User: The target is an anti-sigma factor antagonist from Streptosporangiales: MTSDQALSISLGLQGPCVIARLTGDFDFGSAAEVRDRVTKALDLTQPPLLVIDMQAVSVCDSSGLSVLVYLHKAVTASGGKLLLSGLNGRCKHLFAITALDKFFDIRSTAELAIAELNEPGNSPPYTG

The starting design is a 71-residue minibinder: MNIDDIEDIKVRELDGDYLVAFIKFNGKYTLSLAYEEDGEEVIESMKVEEVKSFEELLRIAKEFKEEVKNR

Structure prediction before any mutation:
């Protein structure tokens, strides 16, 4: 009954917003599961509004970063918006090194990100 | 900047205390080298064009590391 969880994924909805809270190691061993489960959850809303909360992510590597880029592309292609929250420590480091911080909208907390996506005047414009 | 223009991301540890990141954007790689100097992180970057393989990228990264190391 000991914990074997290298990564825990909590998926929820708040209004039109899908919230994915990640806990643990977001790396080669868990990246595919995160990609698959979050991508499937994006079918719950149109356009997809996604918050990925990384506050409890302890380890991140290039596989995890690639999944974040994948998800960002998928959300954007469907006319939605992705916000990251809680980018700390080592993960913030990797974003800076890779310059990914220039490609993502990052907020300090998931609650701030969710509030922004749920404001009527701040939703990304749909042009299609 | 457009997320759709990111084609590849790789991070590798080079010999010792150096970390290298590669991001491919619009067919070109930016190579970033991160290391510690006096307890602080230093990041240095260069653009690399016309790279045909990851092995070539690693060779360029090792040369860049040696250049930085010899300053």
């Amino acid at each position: 009954m000991t914990s074997d969880q290298a990564l825990s994924i909590s998926l929820g909805l708040q209004g039109p917003c899908v919230i994915a809270r990640l806990t643990g190691d977001f790396d080669f061993g868990s990246a595919a599961e995160v990609r698959d489960r979050v991508t499937k959850a994006l079918d719950l809303t149109q356009p997809p509004l996604l918050v990925i909360d990384m506050q409890a992510v302890s380890v991140c590597d290039s596989s995890g970063l690639s999944v974040l880029v994948y998800l960002h592309k998928a959300v954007t292609a469907s006319g939605g918006k992705l916000l990251l929250s809680g980018l700390n420590g080592r993960c913030k480091h990797l974003f800076a090194i890779t310059a990914l911080d220039k490609f993502f909208d990052i907020r300090s907390t998931a609650e701030l990100a969710i509030a922004e996506l749920n404001e009527p005047g701040n939703s990304p414009p749909y042009t299609g | 900047m457009n997320i759709d223009d990111i084609e590849d991301i790789k991070v590798r540890e080079l010999d010792g205390d150096y970390l290298v990141a590669f991001i491919k954007f619009n067919g070109k790689y930016t190579l970033s080298l991160a290391y510690e100097e006096d307890g602080e992180e230093v990041i240095e970057s260069m653009k690399v064009e016309e790279v045909k393989s990851f092995e070539e990228l690693l060779r360029i990264a090792k040369e860049f590391k040696e250049e930085v190391k010899n300053r």

Where do they meet?

Advisor: The binder lays four strands and its N-terminal loop against a mostly helical site, where the target's hydrophobic V69, I97, L100 and F103 lie among polar residues such as S62, K73 and H93. All structures and binding changes here come from computational prediction rather than laboratory measurement. Each mutant is compared with the reference, the best design so far.

User: Binder I23, on strand 2, grazes target T98, L100 and F103. What does I23T do?

Advisor: Predicted binding is about the same, so the start remains the reference. T23 hydrogen-bonds to the target's T98 backbone, binder I9 gains contact with T98, and binder E13 forms a salt bridge with target R90. These additions bring no evident benefit.

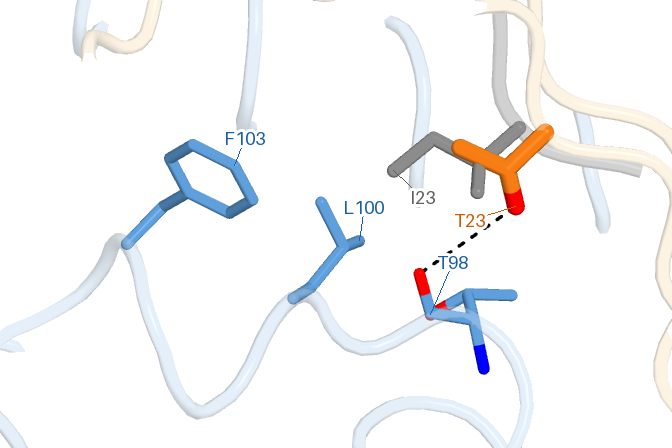
I23T is shown with the old side chain gray, the new one orange, and target T98, L100 and F103 blue. Dashes in these pictures mark polar contacts in a single prediction; a bond that most other predictions lack is treated as absent in the text.

User: What about I3S/K10S? Loop residue I3 rests against target V69, H72, K73, F103 and F104, while K10 on strand 1 brushes target S62.

Advisor: This mutant underperforms in silico and cannot be placed reliably. Serine probably leaves the hydrophobic patch poorly covered, though the two mutations are not separated.

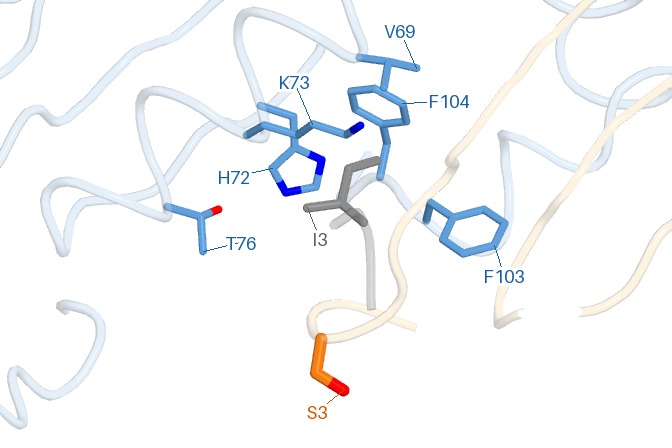
I3S is overlaid on the reference pose beside target V69, H72, K73, F103 and F104.

User: A34 on strand 3 touches target I97. How does A34E fare?

Advisor: It is level with the reference in silico and is not kept. Glutamate still meets I97, plausibly through its methylene groups, while binder L19 loses contact with that residue.

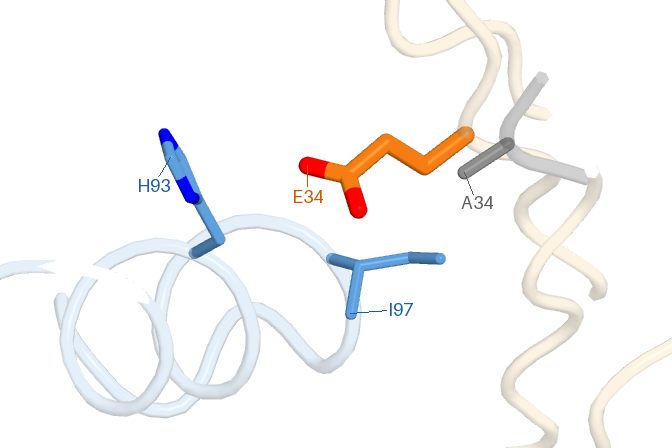
A34E appears with target H93 and I97.

User: And I9S, where strand 1 leans on target V69 and L100?

Advisor: The mutation is predicted to diminish binding. No dependable pose emerges, but a small hydroxyl side chain is probably a poor partner for these greasy residues.

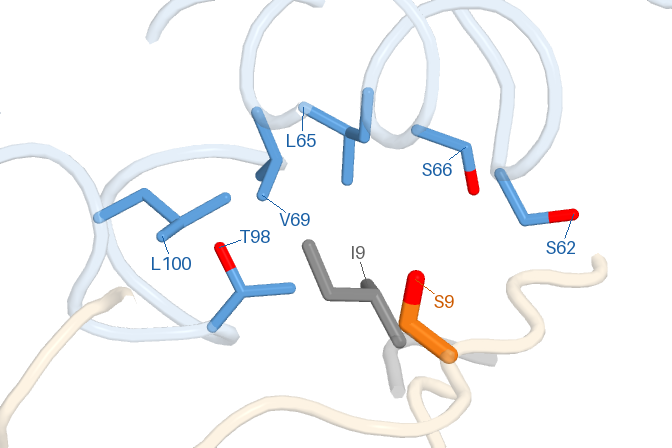
I9S is shown among target L65, V69, T98 and L100.

User: What if that same isoleucine becomes valine, I9V?

Advisor: The mutant outperforms the start in silico and becomes the reference. V9 keeps target L100 and trades V69 for L65 and T98. Taken with serine, this suggests a spot that suits a compact side chain as long as it stays hydrophobic.

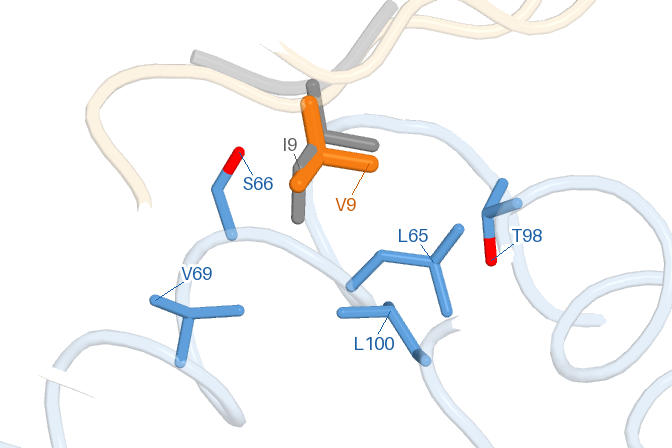
I9V appears with target L65, V69, T98 and L100.

User: In this reference, S32 on strand 3 only skims target I97. What happens with S32F?

Advisor: It is expected to be a weaker binder. Its placement is uncertain, but the ring may be too bulky to fit between the binder's sheet and the target's helix.

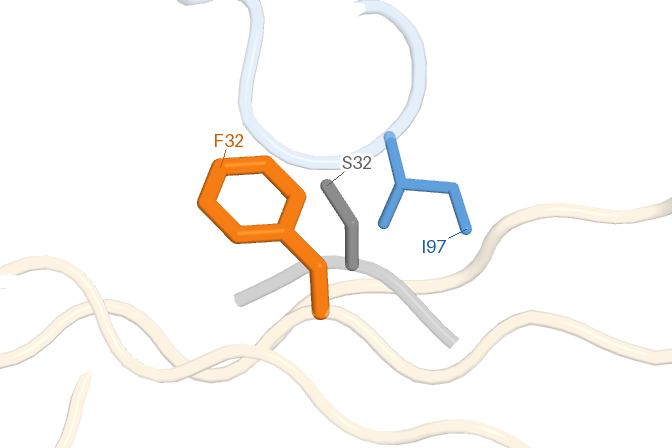
S32F is drawn beside target I97.

User: V9 contacts target L65, T98 and L100, and I23 lightly touches T98, L100 and F103. How about V9E/I23M?

Advisor: Predicted binding diminishes sharply, with no reliable pose. Burying a charge between leucines is a likely cost, although methionine may contribute.

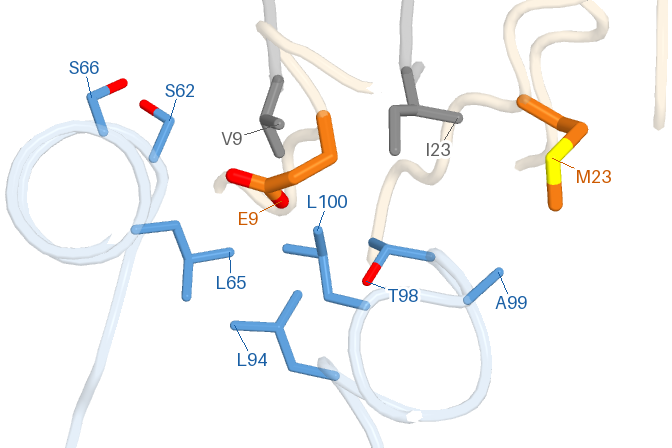
V9E/I23M is shown with target residues including L65, L94, T98 and L100.

User: Does K10G matter, given the lysine's marginal contact with target S62?

Advisor: Expected binding is essentially unchanged, so K10 stays. Glycine grazes target S62 and T98, while binder V11 gains target D61 and binder I23 settles against target F103. The lysine side chain appears to add little.

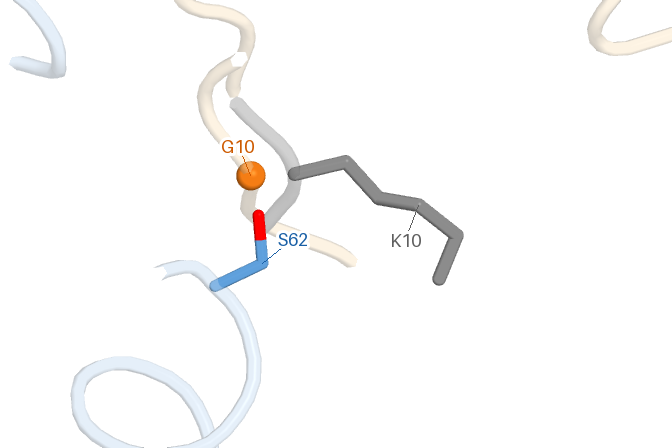
K10G appears next to target S62.

User: E7W/E13Q changes strand 1, where E7 has no consistent partner and E13 just reaches target R90. What is the result?

Advisor: The pair underperforms badly in silico and lacks a trustworthy pose. The sparse original contacts do not explain so large a drop. Added bulk or lost attraction to the target's basic residues could be involved.

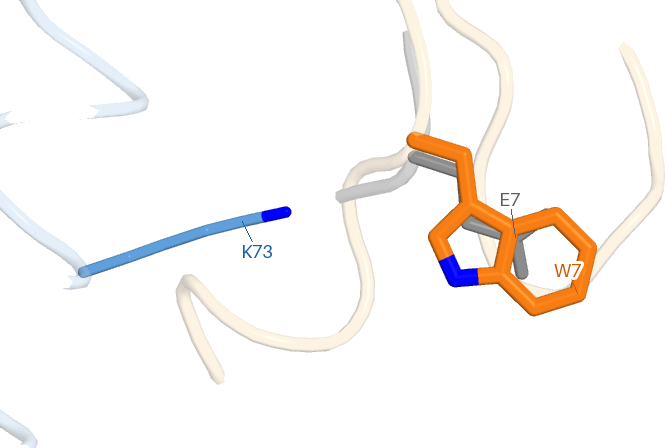
E7W is drawn with target K73.

User: And D4Y/A21L? Loop residue D4 brushes target K73, and A21 on strand 2 sits against target I97 and T98.

Advisor: This is expected to be a much weaker binder, and its position on the target is unresolved. Leucine may crowd a space sized for a methyl group, but the tyrosine cannot be ruled out.

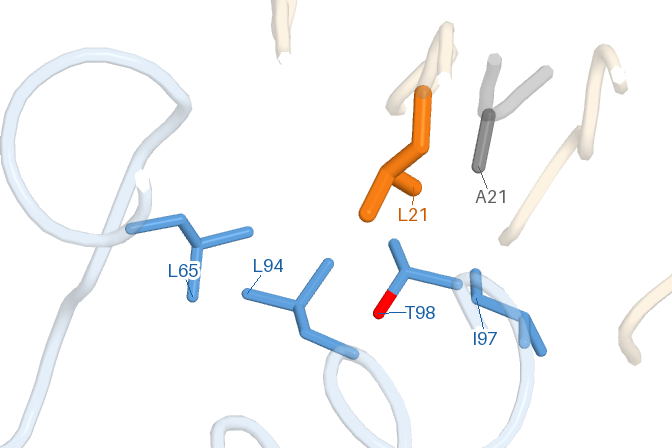
A21L is shown among target L65, L94, I97 and T98.

User: F25 on strand 2 contacts target F103, and A34 contacts target I97. What does F25I/A34S do?

Advisor: It is predicted to boost binding, and both mutations join I9V in the reference. I25 retains F103, while S34 retains I97 and adds a hydrogen bond to target H93. That bond, which neither alanine nor glutamate makes, may help, as may the fit of isoleucine. Neither mutation is isolated.

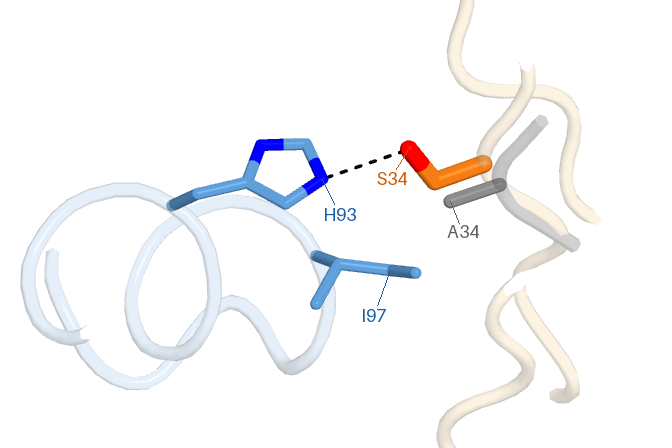
A34S appears beside target H93 and I97.

User: I3 now lies against target V69, H72, K73 and F104. How does I3N compare?

Advisor: It greatly underperforms the reference in silico. N3 holds no lasting contact and binder M1 loses target F103, although binder D5 gains a salt bridge to target K73. The loop seems to need a hydrophobic anchor that this ion pair cannot replace.

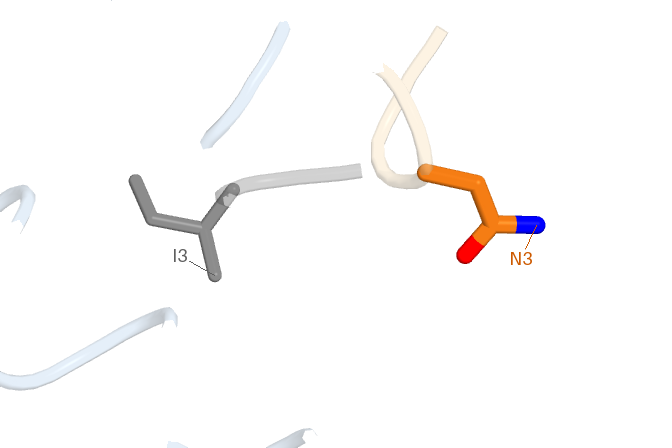
I3N is shown with the old binder laid onto the new pose and no target residue near enough to draw.

User: What about I3W/I25F, changing that isoleucine and the one touching target F103?

Advisor: A far weaker binder is expected, with no credible pose. Earlier references accommodate F25, so an oversized tryptophan is a plausible cause, though the pair leaves this unproven.

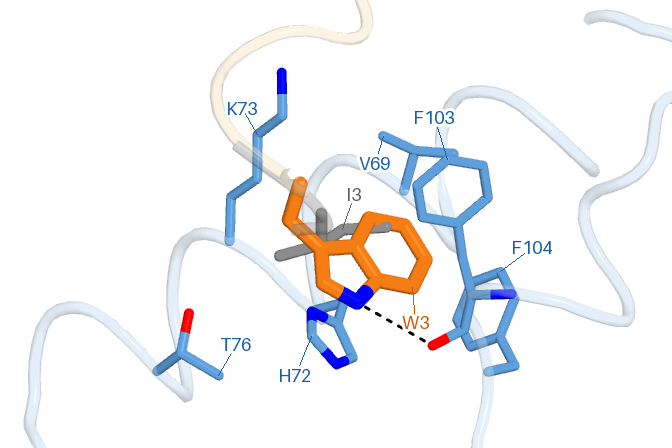
I3W is drawn among target V69, H72, K73, T76, F103 and F104.

User: And I3H/V20I? It alters the same loop position, along with V20 on strand 2, which has no regular target contact.

Advisor: The combination is predicted to diminish binding severely, leaving the placement uncertain. Histidine's polar ring may suit the patch less well than isoleucine, consistent with the other mutants here, but V20I could also matter.

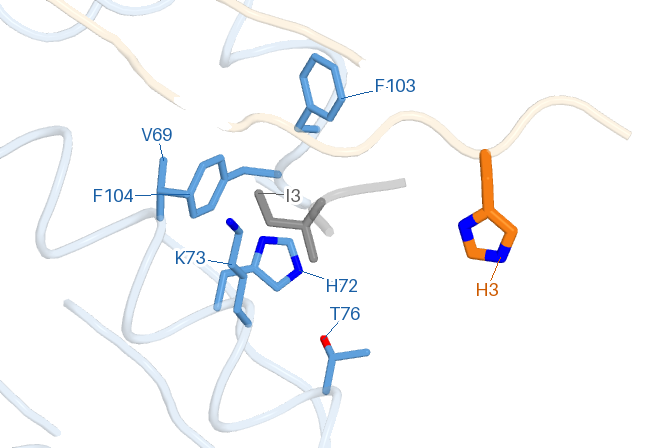
I3H is overlaid on the reference pose near target V69, H72, K73, F103 and F104.

User: M1 in the loop touches target F103, while I23 still skims T98, L100 and F103. What comes of M1P/I23V?

Advisor: It outperforms the reference in silico and replaces it. P1 contacts target K102 and F103, and V23 nestles against target T98, which binder V9 lets go. Proline may steady the terminus and valine may fit more snugly, but their shares are unknown.

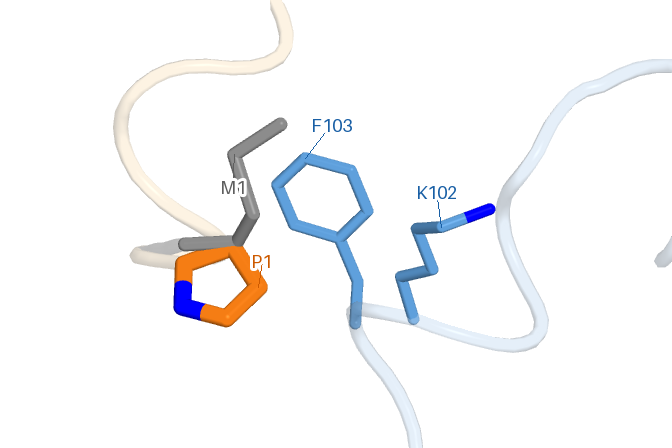
M1P appears with target K102 and F103.

User: R12 on strand 1 now hydrogen-bonds to target S62, and K47 on strand 4 has no stable target partner. What does R12M/K47E do?

Advisor: Predicted binding diminishes, so the reference stands. Neither new residue engages the target steadily, although binder V9 and S32 gain packing with target T98 and I97, respectively. The lost hydrogen bond or the more negative charge may be responsible.

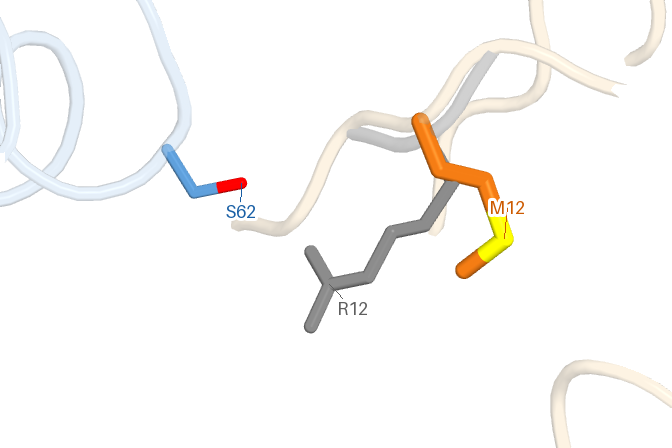
R12M is drawn beside target S62.

User: Which design is best overall?

Advisor: M1P/I9V/I23V/F25I/A34S is expected to be a far stronger binder than the start, and its interface is confidently predicted. Its sequence is: PNIDDIEDVKVRELDGDYLVAFVKINGKYTLSLSYEEDGEEVIESMKVEEVKSFEELLRIAKEFKEEVKNR

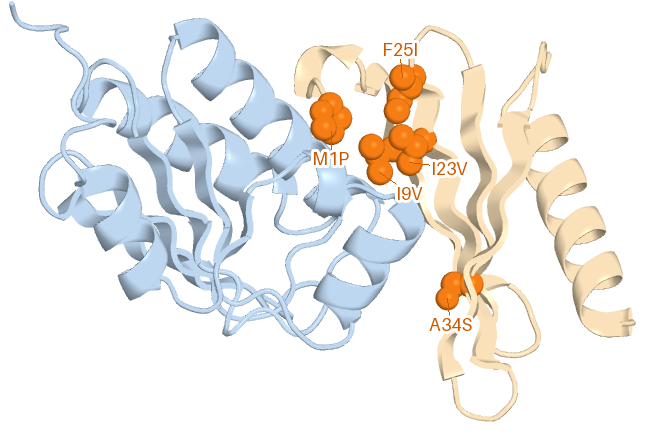
The final complex shows the target in pale blue, the binder in pale orange, and side chains changed from the start as orange spheres.

User: What does this target want from a binder?

Advisor: The predictions favor modestly sized hydrophobic side chains. Binder I3 and I6 cover the target's V69 and F103 region, with P1 and I25 also on F103. Binder V9 fits target L65 and L100, while binder L19, A21, V23 and I43 line the target stretch from L94 to T98.

Polar partners complete the modelled interface: binder R12 with target S62, E13 with target R90, S32 with the target's I97 backbone, and S34 and E41 with target H93.

The predictions argue against polar replacements at binder positions 3 and 9 and a large ring at 32. Less certainly, because the evidence comes from paired mutations, they also discourage extra bulk at 3, 7 and 21 and the loss of R12.